Changing a minibinder against a CBS domain-containing protein

The target is a CBS domain-containing protein from unclassified Acidobacteriota.

Target sequence: MTINDIMTTDVKTCSPSTDVSAAAALMLDGDCGFLPVVDDGKLIGVVTDRDMYIALATRDVKPSDLRVGDVASTKVWTCSPDDDVYAALATMKEKRVRRLPVVGFGGTVVGIVSMNDLLLRAGARKPIRTDEVVGTFQGICAHHQPVPHIHTA

Starting minibinder: SEEARFARLLARGNMLAVILLYLVARVKDGALVVTDPALRRRIEEALRRGREMAERPERYPPY

In silico complex, binder last:
């Protein structure tokens, strides 16, 4: 089973020059707090609702004067439509991410795959093994290690 | 009104994070003035949580 078989293709994207207010509208319109950032037809980053909340809370700048390029992550992990689904699960587990942009020839965004998409296809009569999906979720959620001093906050 | 529309959307409970994000953006742009005390409290809490996420990223696991 490949990523092409399961990916979401109705993808909202933005550019580095998109202002934060417009990006929030795109997230609302797409019902998703995750936007691939595209420049010159190629994926260059991602921006999330969390990135935007942090920016809105900490920067003394109007959202319409703040650009996606000022807040987006440029360290982005991706997959290909031809990738095996377990290879994508391994990337999500290793990088501790719940979504991957799917990138085609030339760096073009062709879809998004999420842990939710994989979970819906896991089970005894389904193409994805449940233990692989659960193990990936456990790896993502177990990234935080308690330290003795964090209980004071 | 636009304020009333946001109040109804937030009361439904789905898409809450992105609805609230868009509301906060509209208010910080000066495009919407919020008079409802309950809605103001939600905006203030969202901004407080944003500051917490910036200050203490270890307490907020990745998305």
């Amino acid at each position: 089973m490949t990523i092409n078989d399961i990916m979401t293709t109705d993808v909202k994207t933005c550019s580095p020059s998109t202002d934060v207010s417009a990006a929030a509208a795109l997230m609302l319109d797409g019902d998703c707090g995750f936007l691939p950032v595209v420049d010159d037809g190629k994926l260059i980053g991602v921006v999330t609702d969390r990135d935007m909340y942090i920016a809105l809370a900490t920067r003394d700048v109007k959202p319409s004067d703040l650009r996606v390029g000022d807040v987006a992550s440029t360290k982005v992990w991706t997959c290909s439509p031809d990738d095996d689904v377990y290879a994508a699960l391994a990337t999500m587990k290793e990088k501790r991410v719940r979504r991957l942009p799917v990138v085609g020839f030339g760096g073009t965004v062709v879809g998004i795959v999420s842990m939710n998409d994989l979970l819906l296809r896991a089970g005894a009569r389904k193409p994805i093994r449940t233990d692989e999906v659960v193990g990936t979720f456990q790896g993502i959620c177990a990234h935080h290690q308690p330290v003795p001093h964090i209980h004071t906050a | 009104s636009e304020e009333a529309r946001f109040a109804r959307l937030l009361a439904r409970g789905n898409m809450l994070a992105v609805i609230l994000l868009y509301l906060v953006a509209r208010v910080k742009d000066g495009a919407l003035v919020v008079t409802d005390p309950a809605l103001r409290r939600r905006i203030e809490e969202a901004l407080r949580r944003g500051r917490e996420m910036a200050e203490r990223p270890e307490r907020y696991p990745p998305y």

All structures and effects on binding here are computed, and none has been tested experimentally.

1. Q: Classify the predicted effect of the binder changes A25R and R51K on binding as increased, decreased or unchanged.
A: Greatly decreased. In the starting design, Ala25 in helix 2 rests against target Pro63, and Arg51 in helix 3 against target Ala57. The variant has no reliable modeled pose. Arginine may be too large for alanine's place, but this step cannot separate the two changes.

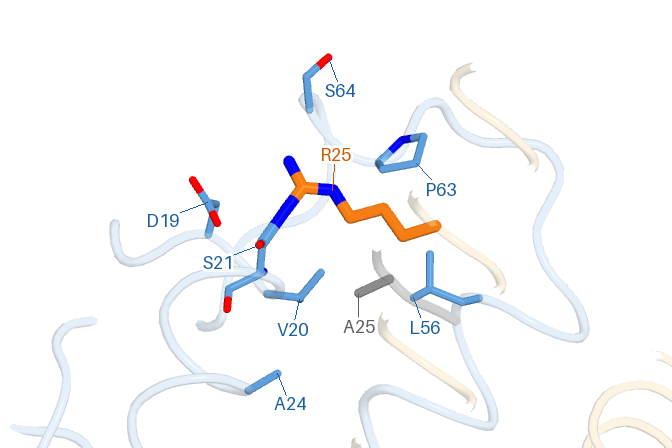
A25R near target Leu56, Pro63 and Ser64, with the old side chain gray, the new one orange and target residues blue. Here and below, any dashes link polar atoms that lie close in one sampled model; the discussion ignores those that don't recur across predictions.

2. Q: How is the K28D, Y63Q variant predicted to bind compared with the current lead, still the starting design?
A: Much more weakly. Lys28 in helix 2 touches target Leu56 and Pro63 and hydrogen-bonds to the Leu56 backbone; aspartate keeps only Pro63. The binder's last residue, 63, moves from target Val97 to Thr48 and Arg50, and the pose shifts. A short, charged aspartate plausibly suits the nonpolar Leu56 patch poorly.

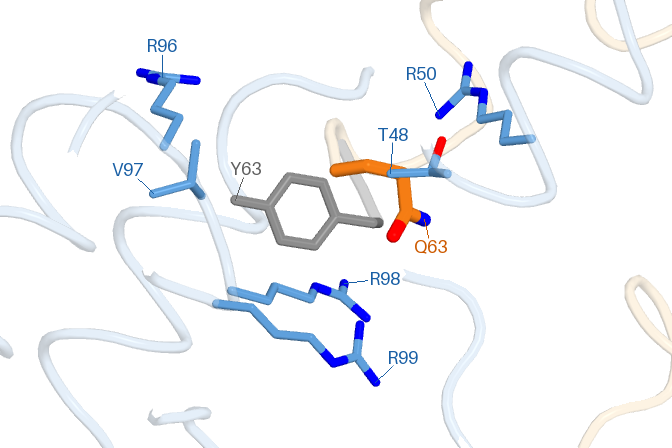
Y63Q with target Thr48, Arg50 and Val97.

3. Q: Would you expect R51Y with R56F to loosen the binder's hold?
A: Yes, the predicted hold loosens sharply. Binder position 51 trades target Ala57 for Thr58, while loop position 56 has no lasting target contact either way. Losing Ala57 may matter, but the contacts hardly explain so large a drop.

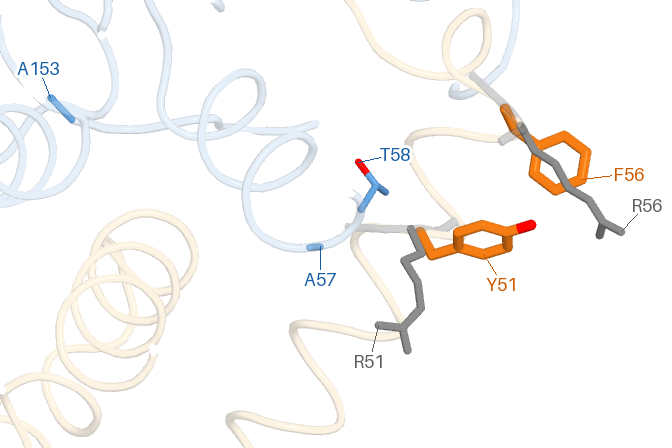
R51Y and R56F with target Ala57 and Thr58.

4. Q: True or false: A25R with R56E changes predicted binding very little.
A: False; it deteriorates greatly, and no dependable pose emerges. Binder Arg56 has no lasting contact to lose, whereas Ala25 sits against target Pro63. Two large losses now share A25R, suggesting that arginine does not fit there.

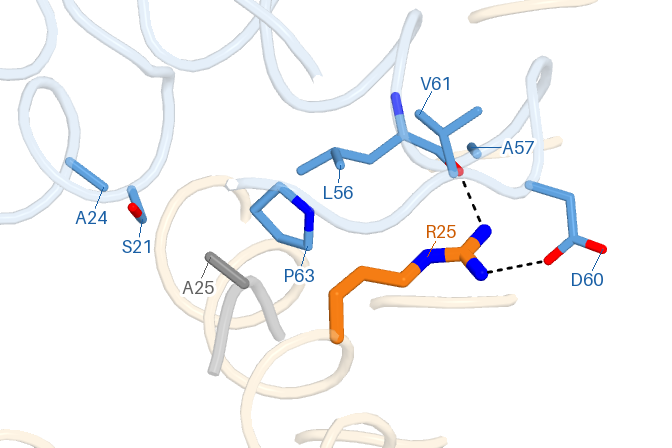
A25R with target Ser21, Leu56 and Pro63.

5. Q: Suppose L21R and A46V are introduced. What happens to predicted binding?
A: It falls steeply, again without a reliable pose. Leu21 in helix 2 nestles among target Ala24, Asp49, Met52 and Tyr53, and forms a backbone hydrogen bond with Tyr53. Ala46 in helix 3 only grazes Tyr53. Forcing a charge into leucine's largely nonpolar pocket is the likelier cause.

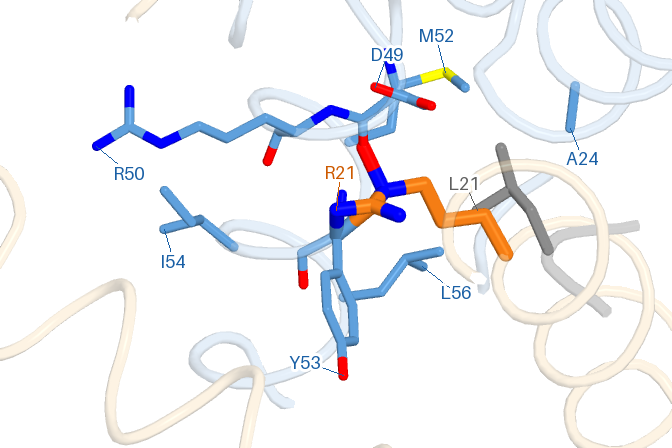
L21R among target Ala24, Asp49, Met52 and Tyr53.

6. Q: Is predicted binding increased, decreased or unchanged by I19V with Y22R?
A: Increased, and this variant becomes the current lead. In helix 2, Arg22 keeps tyrosine's contacts with target Ala24, Ala25 and Leu28 and adds hydrogen bonds to Ser21, including its backbone. Val19, like isoleucine, merely brushes target Leu28, and binder Met15 gains target Cys32. Arginine probably helps by pairing a long stem that packs with a tip that donates hydrogen bonds.

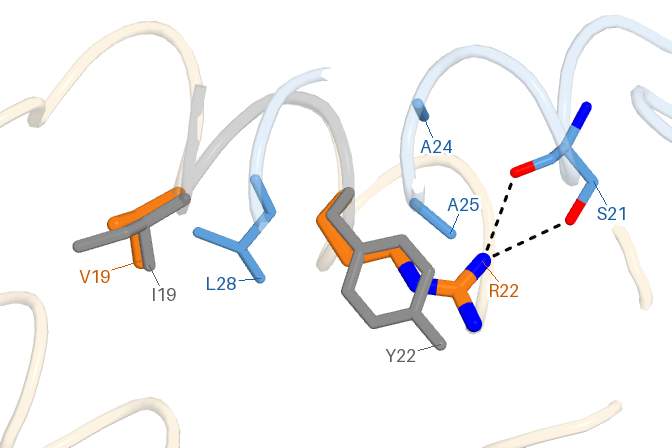
Y22R and I19V with target Ser21, Ala24, Ala25 and Leu28, the old binder overlaid on the new pose.

7. Q: Describe how the K28L, R56H variant is predicted to bind compared with the current lead.
A: More tightly, so both changes are carried forward. Binder Leu28 gives up lysine's hydrogen bond to the target Leu56 backbone but still lies against Leu56 and Pro63. His56, like arginine, finds no stable partner on the target. The nonpolar patch seems to value a matching side chain above that bond, though His56 could contribute indirectly.

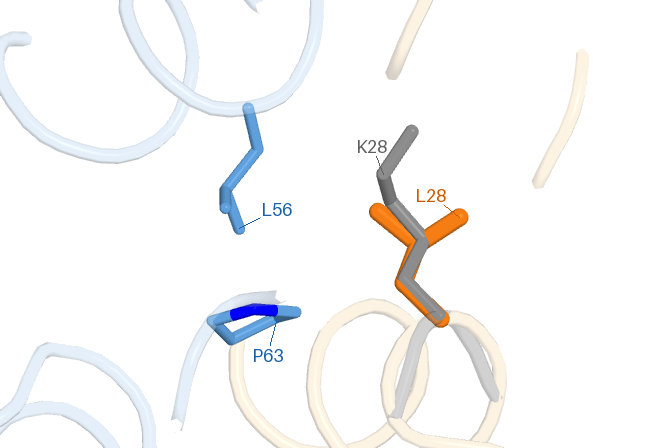
K28L with target Leu56 and Pro63, the old binder overlaid on the new pose.

8. Q: Would you expect L20N with R22Q to loosen the hold?
A: Yes, the modeled hold loosens. The shorter Gln22 loses target Ser21 and Ala24, keeping Ala25 and Leu28 and bonding to the Ala25 backbone instead. Binder position 20 only skims target Tyr53 either way. This supports the idea that arginine's reach to Ser21 matters.

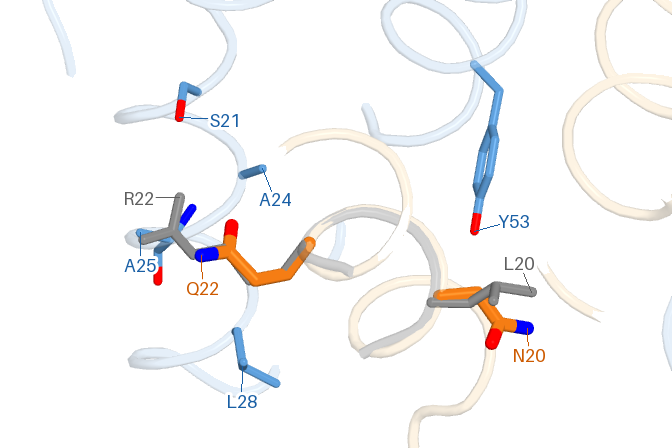
R22Q and L20N with target Ser21, Ala25, Leu28 and Tyr53.

9. Q: True or false: A46L with M53L has little effect on predicted binding.
A: False; it deteriorates. Both helix 3 positions keep their target partners, Tyr53 for position 46 and Arg50 and Ile54 for position 53. Binder Val18 gains target Asp49, but Leu21 loses its backbone hydrogen bond with Tyr53. The branched leucines may subtly disturb the fit around that tyrosine.

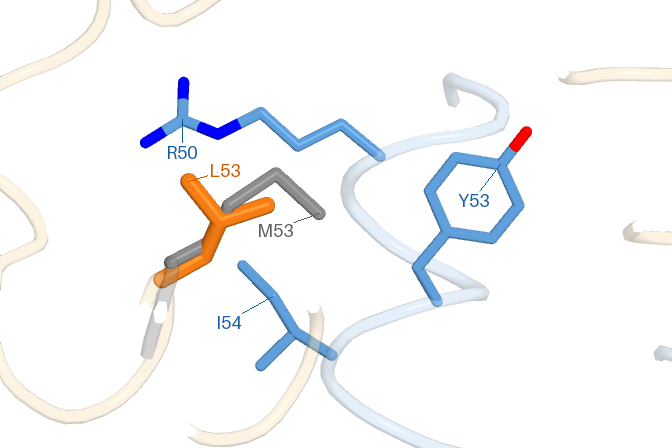
M53L with target Arg50, Tyr53 and Ile54.

10. Q: What happens to predicted binding if L47Y and E58S are introduced?
A: It decreases. Tyr47 in helix 3 keeps leucine's contact with target Ala57 and adds a hydrogen bond to its backbone, while binder Met53 gains target Tyr53. Loop position 58 loses only a faint touch on target His143. These contacts do not explain the decline.

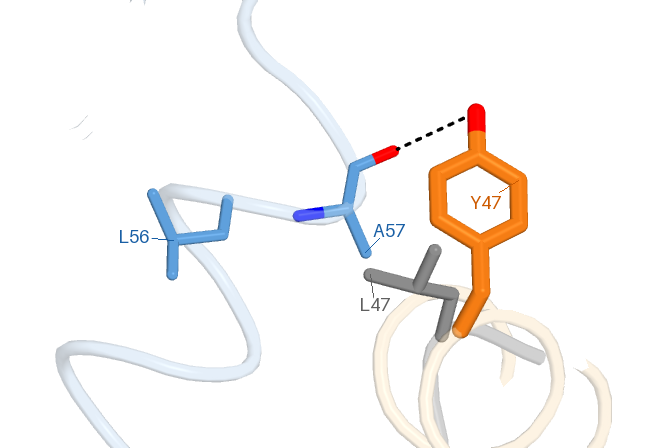
L47Y with target Leu56 and Ala57.

11. Q: Classify the predicted effect of A25G with Y63M on binding.
A: Decreased. Lacking alanine's methyl group, Gly25 only grazes target Leu56 and Pro63, and glycine also tends to destabilize helices. Binder residue 63 moves from target Phe34, its partner in the current lead, to Thr48 and Arg50, keeping a backbone hydrogen bond with Arg98. Binder Tyr60 loses its packing against Arg50. Either change could be responsible.

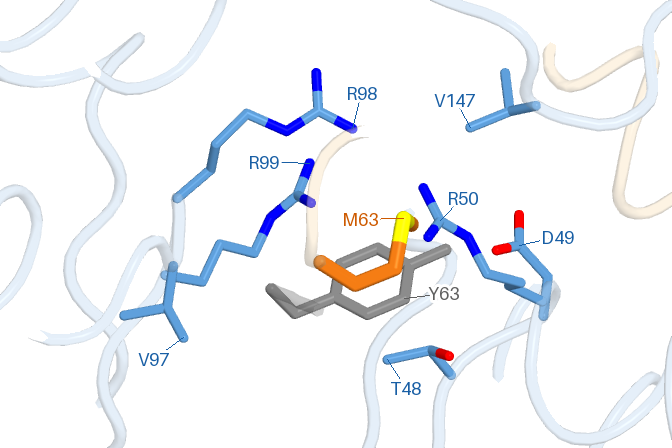
Y63M with target Thr48, Arg50 and Arg98.

12. Q: How does the modeled binding of the R12A, M15N variant compare with the current lead's?
A: It is about the same, and neither change is kept. Position 12 in helix 1 has no lasting target contact. Loop residue Asn15 loses methionine's contact with target Cys32 but stays against Asp31 and hydrogen-bonds to it, while binder Tyr60 gains a backbone hydrogen bond with target Arg50. The gains and loss may cancel.

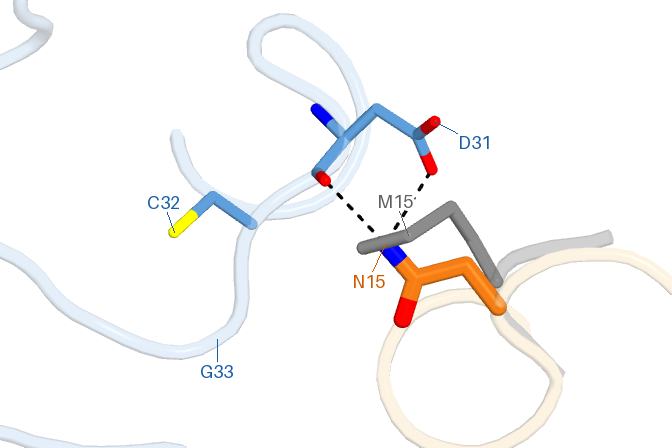
M15N with target Asp31, Cys32 and Gly33.

13. Q: Should L28K with M53L be expected to loosen the hold?
A: Yes, it loosens in the prediction. Lys28 regains its hydrogen bond to the target Leu56 backbone, binder Val24 gains Leu56, and Leu53 keeps target Arg50 and Ile54. The result agrees with a preference for leucine at 28, but M53L also appears in the loss at step 9 and may contribute.

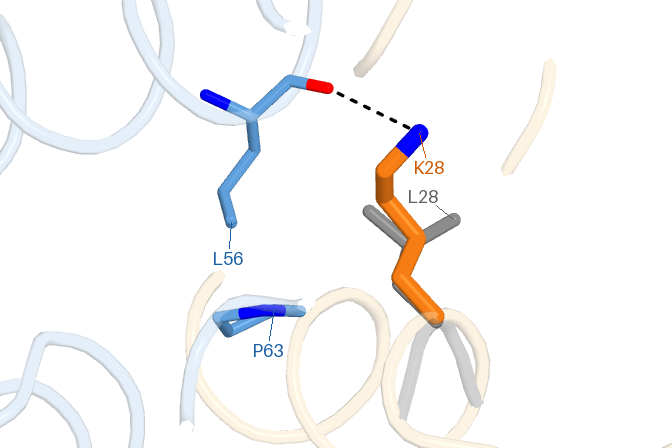
L28K with target Leu56 and Pro63.

14. Q: True or false: L16N with Y63Q leaves predicted binding nearly unchanged.
A: False; it improves, giving a new current lead. Gln63 gives up target Phe34 and the Arg98 backbone bond, settling against Thr48 and Arg50 and hydrogen-bonding to Thr48. Binder Tyr60 loses its packing against Arg50, and position 16 in helix 2 has no stable target contact either way. The Thr48 bond, absent in steps 2 and 11, may explain the gain. The presence of Y63Q here also points toward K28D as the trouble in step 2.

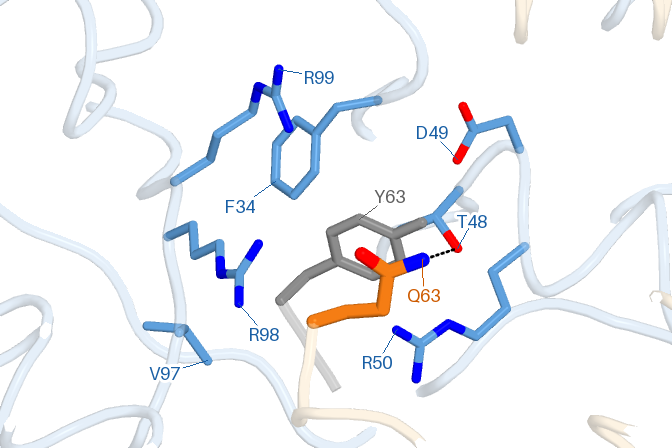
Y63Q with target Phe34, Thr48, Arg50 and Arg98.

15. Q: Suppose V18M and P62S are introduced. How does predicted binding respond?
A: It decreases. Met18 in helix 2 keeps valine's target partners, Met27 and Leu28, and spreads onto Asp31, Cys32 and Gly33, but binder Met15 loses Cys32 and Val19 loses Leu28. Ser62 drops proline's faint contacts, and Gln63 trades target Arg50 for Phe34 and Val97. Methionine may crowd its neighbors, or losing proline may loosen the tail.

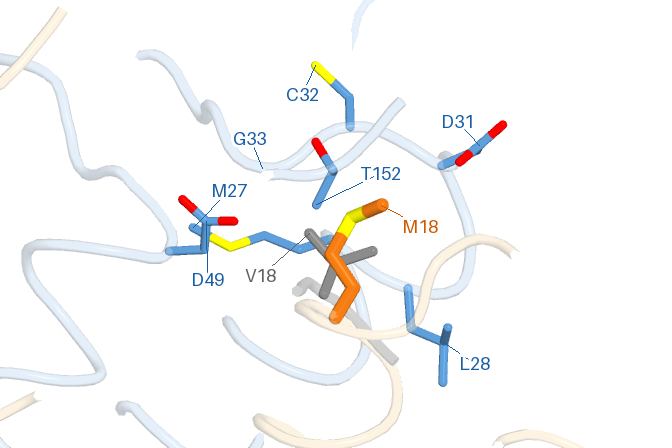
V18M with target Met27, Leu28, Asp31 and Cys32.

16. Q: Is the predicted effect of D29G with L47Y an increase, a decrease or no change?
A: A large decrease. Asp29 in helix 2 hydrogen-bonds to target Ser21 and Ser64, including the Ser64 backbone, and touches Pro63; glycine merely brushes Pro63. Binder Arg22 also loses a bond to Ser21, and Met15 leaves target Asp31 and Cys32. Tyr47 stays against target Ala57. The drop exceeds that with L47Y in step 10, suggesting that aspartate is an important polar anchor.

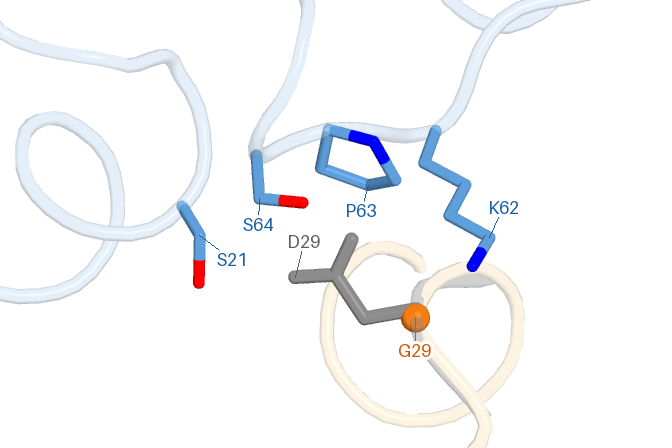
D29G with target Ser21, Pro63 and Ser64.

17. Q: Describe the predicted binding of the L28Y, E58I variant relative to the current lead.
A: It is weaker. Binder Tyr28 keeps target Pro63 but loses Leu56, as aspartate does, while Ile58 only skims target His143 and His144. Binder Pro61 and Gln63 lose their links to target Arg50, and Val19 loses target Leu28. The rigid ring probably fits this patch less well than leucine.

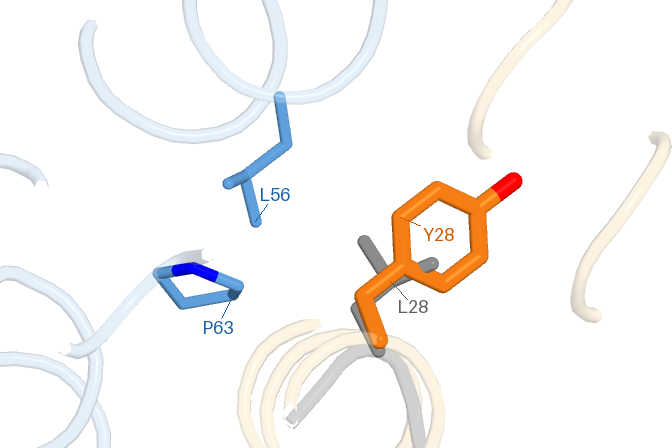
L28Y with target Leu56 and Pro63.

18. Q: Would you expect L21I with L47Y to loosen the hold?
A: Yes, the modeled hold loosens greatly. Ile21 keeps target Asp49, Met52 and Tyr53 and gains Leu56, but loses Ala24. The backbone hydrogen bonds from binder positions 17 and 21 to Tyr53 both vanish, as does Arg22's bond to the Ser21 backbone. Tyr47 bonds to the target Ala57 backbone, and binder Asn14 to Asp31. Isoleucine branches nearer the backbone than leucine and may unseat helix 2, though L47Y could share the blame.

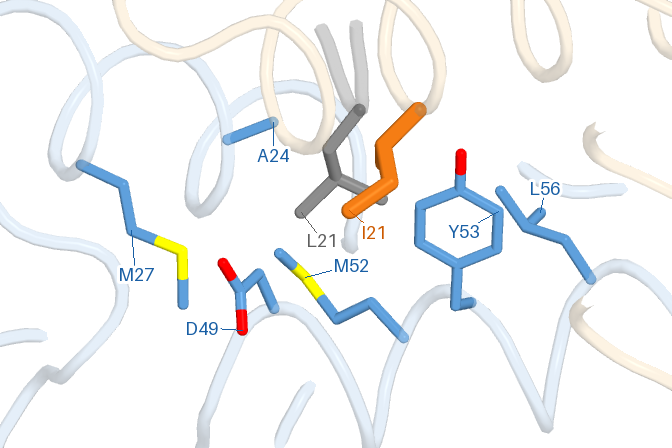
L21I with target Ala24, Met52, Tyr53 and Leu56.

19. Q: True or false: V19W with P61W changes predicted binding very little.
A: True, and neither is kept. Trp19, like valine, rests against target Leu28. In the tail, Trp61 keeps the backbone hydrogen bond with target Arg50 and adds Arg96, Val97, Arg98 and Met115. However, the pose shifts, binder Met15 leaves target Asp31 and Cys32, and Arg22 loses its Ser21 backbone bond. These losses may offset the new packing.

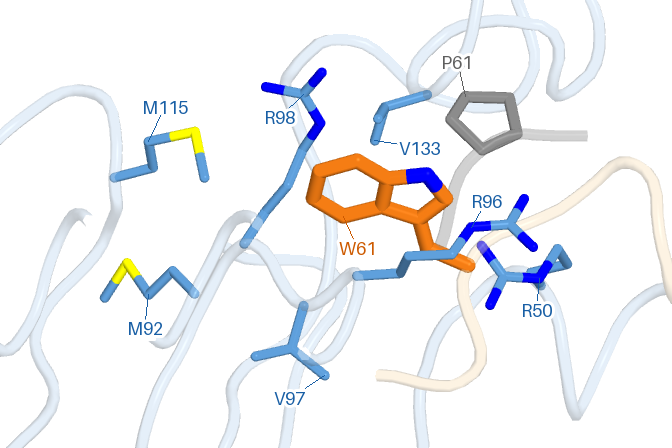
P61W with target Arg50, Arg96, Val97, Arg98 and Met115, the old binder overlaid on the new pose.

The best design is the lead from step 14, carrying L16N, I19V, Y22R, K28L, R56H and Y63Q. It is predicted to bind far better than the start, with a confidently modeled interface.

Final sequence: SEEARFARLLARGNMNAVVLLRLVARVLDGALVVTDPALRRRIEEALRRGREMAEHPERYPPQ

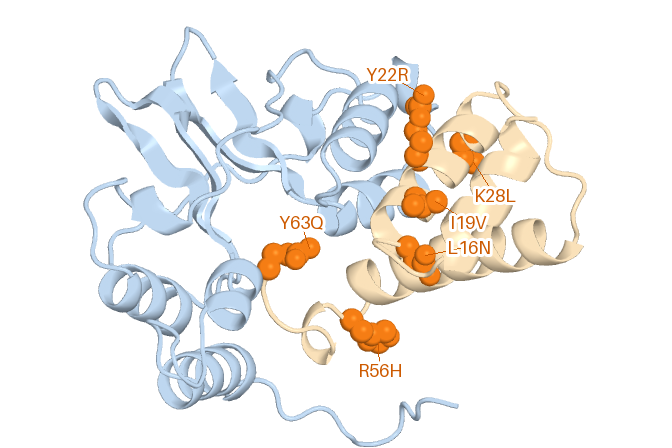
The final complex, with the target pale blue, the binder pale orange and side chains that differ from the start as orange spheres.

What does this target want? Every step pairs two changes, so single-position preferences are inferences. The predictions favor an interface carried by binder helix 2: Leu21 in the pocket beside target Met52 and Tyr53, a compact Val18 against Met27 and Leu28, a small Ala25 against Pro63, and a nonpolar Leu28 spanning Leu56 and Pro63. They also favor hydrogen-bonding side chains, with Arg22 reaching target Ser21, Asp29 engaging Ser21 and Ser64, and Gln63 meeting Thr48. In helix 3, they favor keeping Ala46, Leu47, Arg51 and Met53 against target Arg50, Tyr53, Ile54 and Ala57.

The predictions disfavor variants with arginine or isoleucine at binder position 21, arginine or glycine at 25, aspartate or tyrosine at 28, glycine at 29, tyrosine at 47 or leucine at 53. They give little reason to add contacts at the expense of those that seat helix 2.